# Minibinder design against a Thiothrix TlpA family protein

The target is a TlpA disulfide reductase family protein from Thiothrix, possibly a single domain of it.

Target sequence: MTEINPPLAIPELKLPDMDDKLVDIESMKGKVVVVNFWATWCPPCRREMASLENLYQETKDKNVEVIAVNVGEDTDTVFPFINSLDVIPTFAVLLDKDSSAMKRWKARSLPTTYVVNAEGKVIYRAVGGREFDHPDVVNKIQSGLASD

Starting 93-residue minibinder: GREILRQYRRARDAAGGDEELRGYALRVLELAEEGRFDDLYETGRELVRRAREKEAPDDFFYALLNFFTAIYHRARDPEDKELVARILEYELQ

Folding the sequences together gives this model.
Amino acid sequence: MTEINPPLAIPELKLPDMDDKLVDIESMKGKVVVVNFWATWCPPCRREMASLENLYQETKDKNVEVIAVNVGEDTDTVFPFINSLDVIPTFAVLLDKDSSAMKRWKARSLPTTYVVNAEGKVIYRAVGGREFDHPDVVNKIQSGLASD
Amino acid sequence: GREILRQYRRARDAAGGDEELRGYALRVLELAEEGRFDDLYETGRELVRRAREKEAPDDFFYALLNFFTAIYHRARDPEDKELVARILEYELQ
């Protein structure tokens, strides 16, 4: 992952989840938020999905959230896809049906993942797939909880 | 169906007055409707290449992302889906 220094203020992220309930990243201040942009047609997105779930399970009681932002697809596409996975994610899945959040966050390829610290600022960006449950990655993500 | 047309119109509008990019977007729509995915693949690659050479605005590329995503889900054969996925994965990156 590439360190973002100084940390950058996040753009807006307020999108419906798969139950059509609005989720706003502003409600998650005080937590580290892993924001992942993905699509069902994206092979490296699919390959990393289990590692994102493993990260979430390891850290969800340690003030770390995982938000998977689906790009350009709807519930009728995403729901059957999610339920076909060997490891079904339990983190939030949001729908960016018109790709406007992908644009605001300047994600230019999939997957792209941002680590947002507890103050609501981006501290890491990952372009391309990786193992998010690797200890070195988990430690960097958890470093976003540090406050002065 | 309706989703492909909606995304076509978005891509057309995002091309602004660029008649070449509008022409490519229309041709991609026509090929998708005719089920001609080998031709769609070649035309779609050229559309993205020309858009990059012309330094088209970011809005156009995000519109193309949605347009090819809709085409991907319209395609029925796995081989046709793979051709569209190559545009999404390798050309629009």

The site spans three stretches of the target, made mostly of loops: Thr40 to Pro44, Val71 to Thr77, and Lys97 to Leu110. The starting binder meets it chiefly with helix 4, joined by helix 1, helix 5 and the tail. All structures and binding outcomes here are computed, not measured. Each variant is made from, and compared with, the best design so far, called the parent.

## 1. L88D/Q93M

Binder Leu88, in helix 5, rests against target Trp41, and the terminal Gln93 against target Ser109. Should L88D/Q93M be adopted, the target is predicted to be held far more weakly, so the parent stays. No reliable bound arrangement emerges. A carboxylate probably suits the indole ring poorly, though Q93M may share the blame.

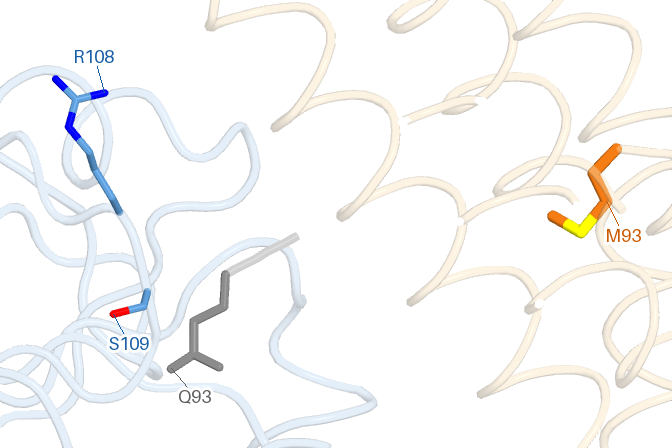
Q93M near target Arg108 and Ser109, with the variant laid onto the parent's pose, the old side chain gray, the new one orange and target residues blue. Here and below, any dashes link polar atoms that lie close in one sampled model; a bond that most other predictions lack is treated as absent in the text.

## 2. T69N

Binder Thr69, in helix 4, hydrogen-bonds to target Trp41 and touches target Glu73. The T69N variant is one to drop, with far worse predicted binding. Its position on the target is uncertain. Asparagine can also hydrogen-bond, so threonine's compact, branched shape may be what matters.

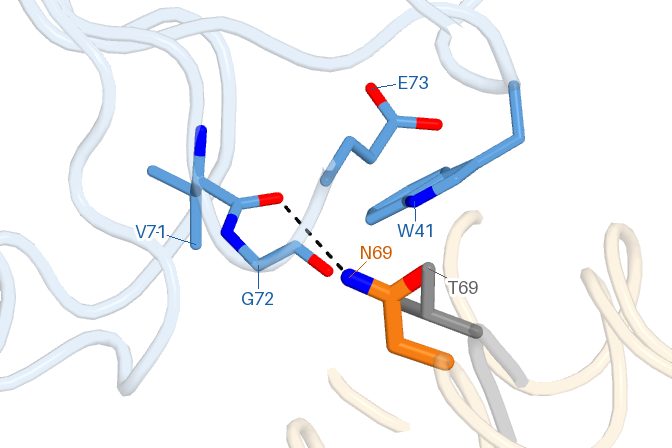
T69N beside target Trp41, Val71, Gly72 and Glu73.

## 3. E46T/A85V

Binder Glu46, in helix 3, has no lasting target contact, while Ala85, in helix 5, grazes target Trp41. With E46T/A85V, predicted binding improves, and this variant becomes the parent. Val85 reaches target Pro43, and binder Thr69 adds packing against Trp41; Thr46 remains uninvolved. A larger nonpolar group beside the proline plausibly helps, but neither substitution is tested alone.

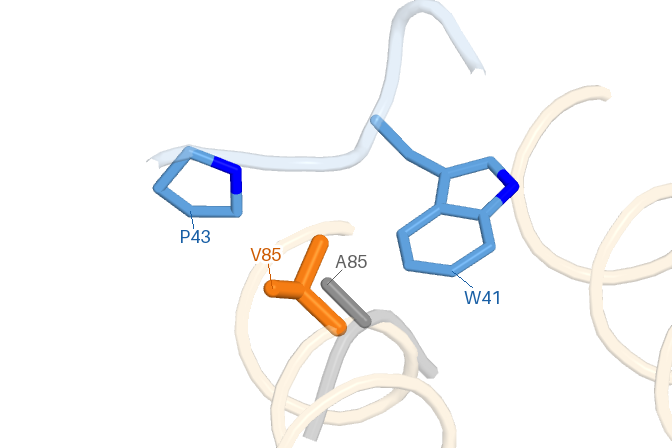
A85V with target Trp41 and Pro43.

## 4. G1S/D38E

Neither binder Gly1, at the N terminus, nor Asp38, in helix 3, steadily touches the target. G1S/D38E likely favors complex formation in the model, and both substitutions are carried forward. The new residues also stay clear of the target, so contacts do not explain the gain.

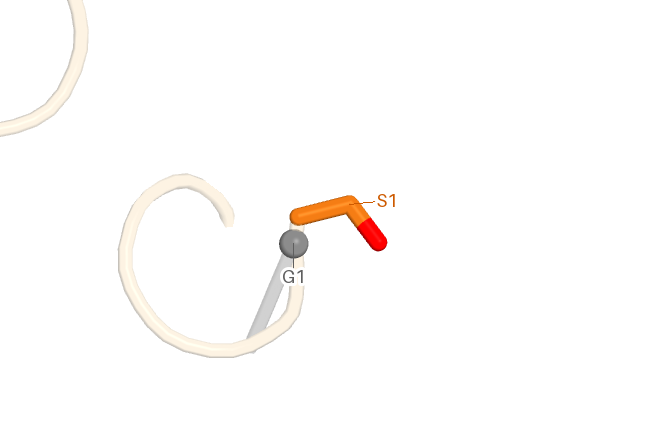
G1S, with no target residue close enough to be drawn.

## 5. H73K/E89D

Binder His73, in helix 4, hydrogen-bonds to target Glu73 and leans on Thr77; binder Glu89, in helix 5, only brushes target Trp41, Pro43 and Pro44. Judged against the parent, the H73K/E89D variant's predicted hold is far looser, and it is set aside.

Lys73 trades histidine's contacts for a salt bridge with target Asp74, while Asp89 lies against Trp41 and Pro43. Elsewhere, binder Arg10 loses its hydrogen bond to the target's Asp98 backbone, and binder Asn66 switches its backbone bond from target Lys97 to Asp98. The new salt bridge apparently cannot offset these changes or a charge pressed against nonpolar rings.

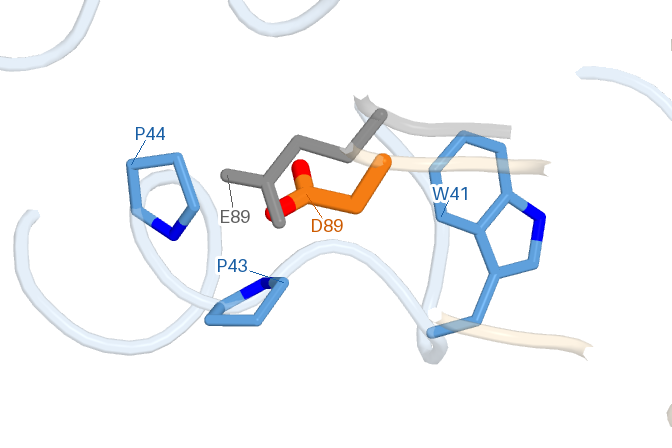
E89D among target Trp41, Pro43 and Pro44.

## 6. R10H/Y72F

Binder Arg10, in helix 1, touches target Asp98 and bonds to its backbone; binder Tyr72, in helix 4, lies against target Trp41. Provided R10H/Y72F is present, the binder's hold is expected to loosen greatly, so the parent stands. Phe72 keeps the Trp41 contact, but His10 loses the target and binder Asn66 again shifts. Histidine probably lacks arginine's reach, although the missing tyrosine hydroxyl could also count.

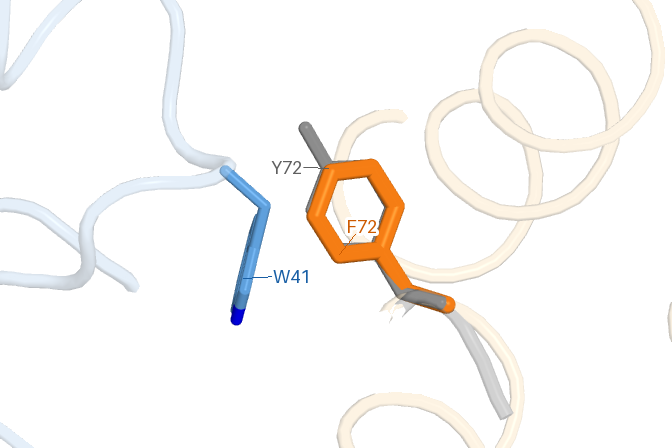
Y72F against target Trp41.

## 7. D58S/L88A

Binder Asp58, in helix 4, forms a salt bridge with target Arg108, and binder Leu88 contacts target Trp41. Should D58S/L88A be adopted, the modelled grip will be much weaker; neither is kept. Ser58 scarcely reaches Arg108, while Ala88 still meets Trp41. The lost charge pair, the smaller nonpolar surface or both could be responsible.

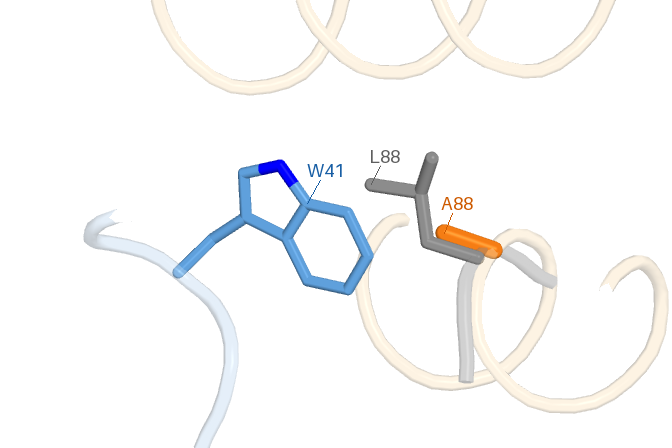
L88A next to target Trp41.

## 8. L65M/Y72F

Binder Leu65, in helix 4, touches target Trp41 and Met102, and binder Tyr72 also meets Trp41. The L65M/Y72F variant is predicted to bind far worse and is dropped. Met65 keeps Met102 but exchanges Trp41 for target Val71, while Phe72 stays on Trp41. Binder Arg10 loses its backbone bond and Asn66 shifts. Branched leucine may fit better than methionine, but Y72F, shared with variant 6, is also suspect.

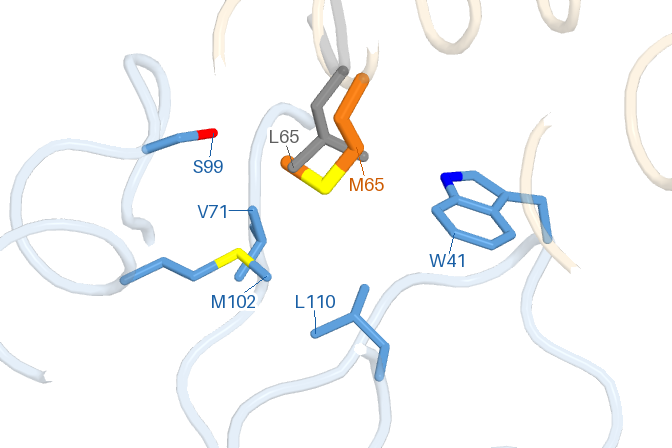
L65M with target Trp41, Val71 and Met102.

## 9. L65S/Q93M

Binder Leu65 spans target Trp41 and Met102, while binder Gln93 now only skims target Arg108 and Ser109. With L65S/Q93M, predicted binding weakens sharply, and the parent remains. The model finds no dependable placement. A small, polar serine probably leaves a hydrophobic gap, yet Q93M also appears in variant 1 and cannot be cleared.

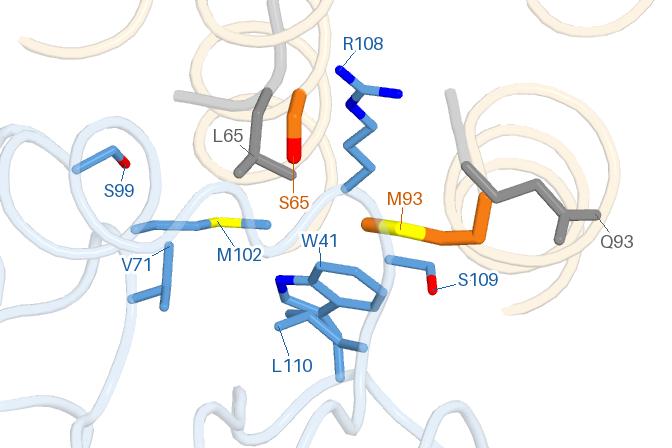
L65S/Q93M amid target Trp41, Met102, Arg108 and Ser109.

## 10. E89M

Binder Glu89 makes only glancing contact with target Trp41, Pro43 and Pro44. E89M likely favors complex formation, by the prediction, and gives the new parent. Met89 settles against all of these and target Cys42. A flexible, uncharged side chain seems to match this nonpolar surface better than a carboxylate, which is costly to strip of water.

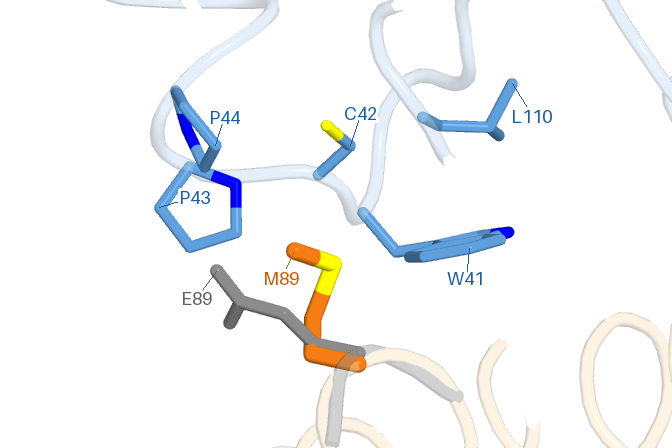
E89M against target Trp41, Cys42, Pro43 and Pro44.

## 11. R10N/Q93Y

Binder Arg10 bonds to the target's Asp98 backbone; binder Gln93 now touches target Ser109 and bonds to the Leu110 backbone. Compared with the parent, the R10N/Q93Y variant's computed hold is far looser, so it is discarded. Asn10 loses the target, and Tyr93 keeps only Ser109. Binder Asn66 shifts, and Thr69 leaves target Glu73. Losing backbone hydrogen bonds at both ends of the binder is a plausible cause.

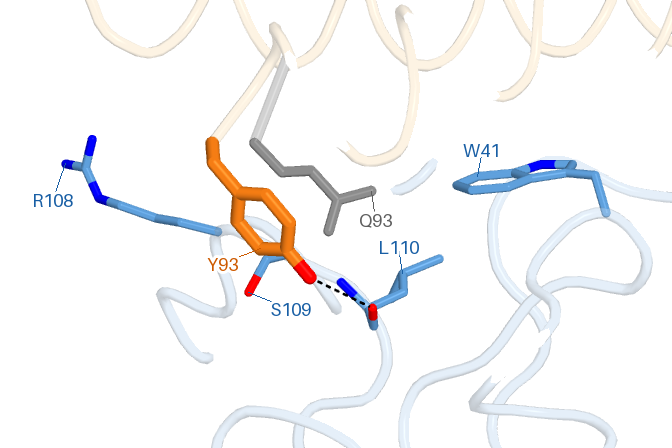
Q93Y near target Arg108, Ser109 and Leu110.

## 12. L92S

Binder Leu92, in the tail, lightly touches target Arg108. Provided L92S is present, the predicted hold loosens, and leucine is retained. Ser92 gains contact with target Ser109, including a backbone hydrogen bond, but binder Gln93 loses its packing there and Met89 leaves target Cys42. Leucine may help position these neighbors.

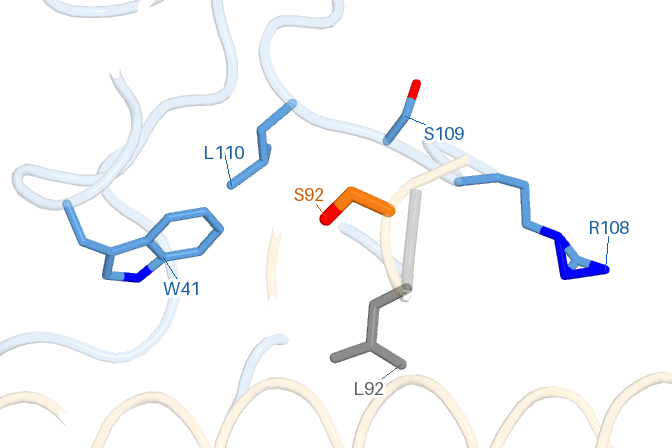
L92S near target Arg108 and Ser109, with the parent laid onto the variant's pose.

## 13. Y72K

Binder Tyr72 flanks target Trp41. Should Y72K be adopted, the target is expected to be held much more weakly, so tyrosine stays. Lys72 still touches Trp41 and forms a salt bridge with target Glu73, while binder His73, Val85 and Gln93 gain contacts. However, binder Thr69 loses its hydrogen bond to Trp41, and both it and His73 lose their links to Glu73. Lysine seems to disrupt a polar network worth more than the added charge pair.

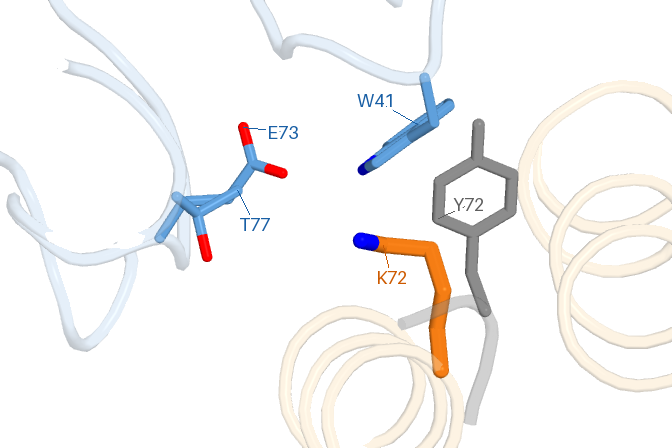
Y72K with target Trp41, Glu73 and Thr77.

## 14. M89E/Y90F

Binder Met89 covers target Trp41 through Pro44, while its helix 5 neighbor Tyr90 has no persistent target contact. The M89E/Y90F variant is a drop, predicted to bind worse. Glu89 again only skims the patch, and Phe90 remains off the target. Reversing the gain of variant 10 probably accounts for the decline.

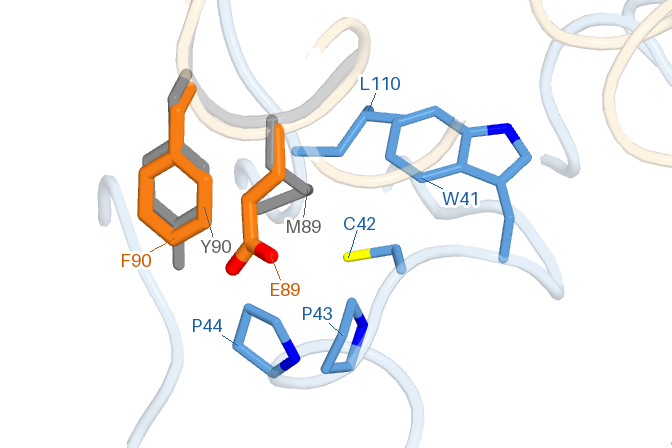
M89E/Y90F near target Trp41, Cys42, Pro43 and Pro44.

## 15. M89W

Binder Met89 lies along target Trp41, Cys42, Pro43 and Pro44. With M89W, modelled binding weakens greatly, and methionine is kept. Trp89 retains only the prolines, although binder His73 adds packing against target Glu73. Nonpolar character is apparently insufficient: the rigid indole may be too bulky to follow this surface.

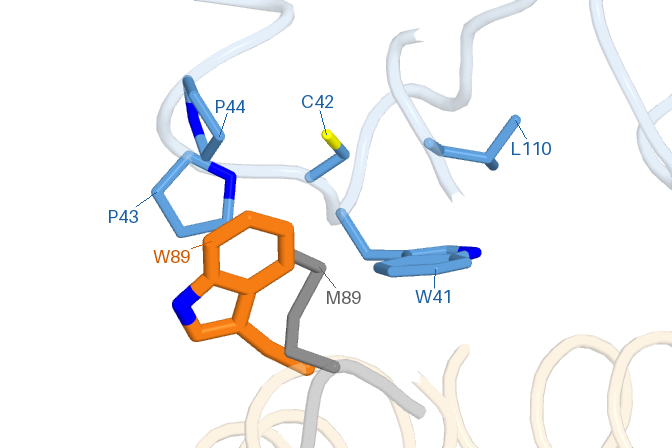
M89W beside target Trp41, Cys42, Pro43 and Pro44.

## 16. Y62D/Y72G

Binder Tyr62, in helix 4, rests on target Met102 and Lys103 and bonds to the Ala107 backbone; binder Tyr72 meets target Trp41. Y62D/Y72G is predicted to strongly disfavor complex formation and is not kept. No trustworthy complex results. Removing both rings probably costs much packing, and glycine may also destabilize the helix.

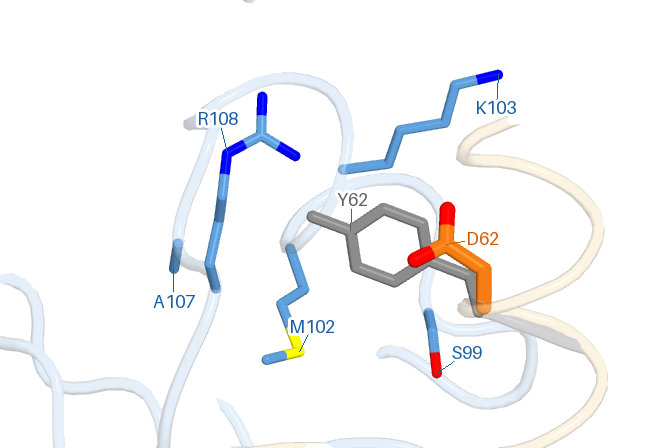
Y62D near target Met102, Lys103 and Ala107, with the variant laid onto the parent's pose.

## 17. D59Q/Q93E

Binder Asp59, in helix 4, pairs with target Lys103, and binder Gln93 contacts target Ser109 and the Leu110 backbone. Judged against the parent, the D59Q/Q93E variant's predicted hold is looser, so the parent continues. Neutral Gln59 loses the salt bridge. Glu93 keeps Ser109 but loses the Leu110 bond, perhaps because it lacks an amide donor. Either loss could contribute.

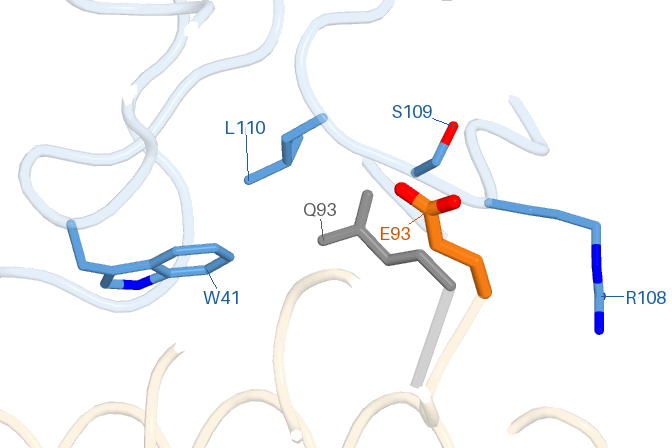
Q93E near target Arg108, Ser109 and Leu110.

## 18. Y62F

Binder Tyr62 sets its ring against target Met102 and Lys103 and hydrogen-bonds to the Ala107 backbone. Provided Y62F is present, the predicted grip stays about the same, and the parent is unchanged. Phe62 preserves the packing without the hydrogen bond, suggesting that the ring matters more than the hydroxyl.

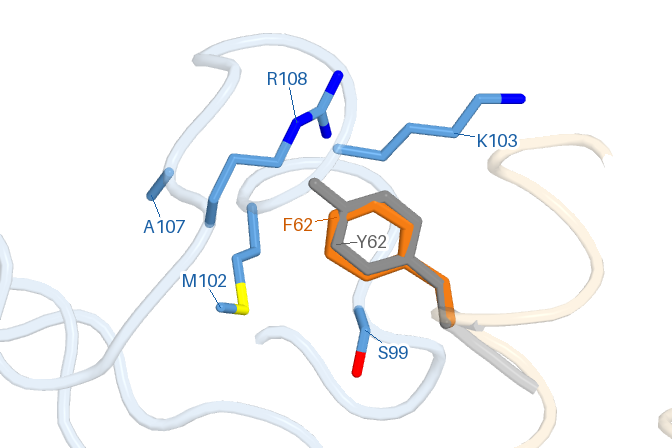
Y62F with target Met102, Lys103 and Ala107.

## The resulting design

The best design is variant 10, carrying G1S/D38E/E46T/A85V/E89M. Its interface is confidently modelled, and it is predicted to bind far better than the starting design.

Final sequence: SREILRQYRRARDAAGGDEELRGYALRVLELAEEGRFEDLYETGRTLVRRAREKEAPDDFFYALLNFFTAIYHRARDPEDKELVVRILMYELQ

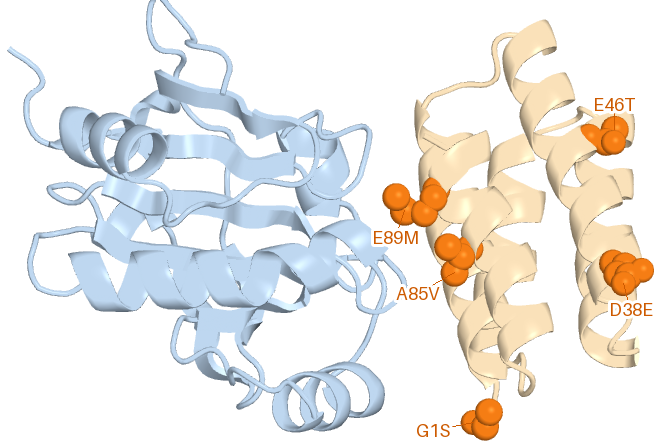
The final complex, with the target pale blue, the binder pale orange and side chains that differ from the start as orange spheres.

## What this target wants

The predictions favor a close, largely nonpolar fit around target Trp41, supplied by binder Leu65, Thr69, Tyr72, Leu88 and Met89. Substitutions made alone give the firmest guidance: threonine over asparagine at binder position 69, tyrosine over lysine at 72, methionine over glutamate or tryptophan at 89, and leucine over serine at 92. At binder position 62, either tyrosine or phenylalanine serves against target Met102 and Lys103.

Paired substitutions tentatively support leucine at binder positions 65 and 88, and valine at 85. They also favor keeping binder Asp58 and Asp59 opposite target Arg108 and Lys103, His73 by target Glu73, and Arg10 and Gln93 for bonds to the target backbone. Binder Asn66 is never substituted, but its bond to target Lys97 disappears in several variants with much weaker predicted binding.

The predictions argue against putting charges beside Trp41, shrinking the side chains around it, or crowding the neighboring prolines. They also discourage adding a salt bridge or hydrogen bond that displaces existing contacts.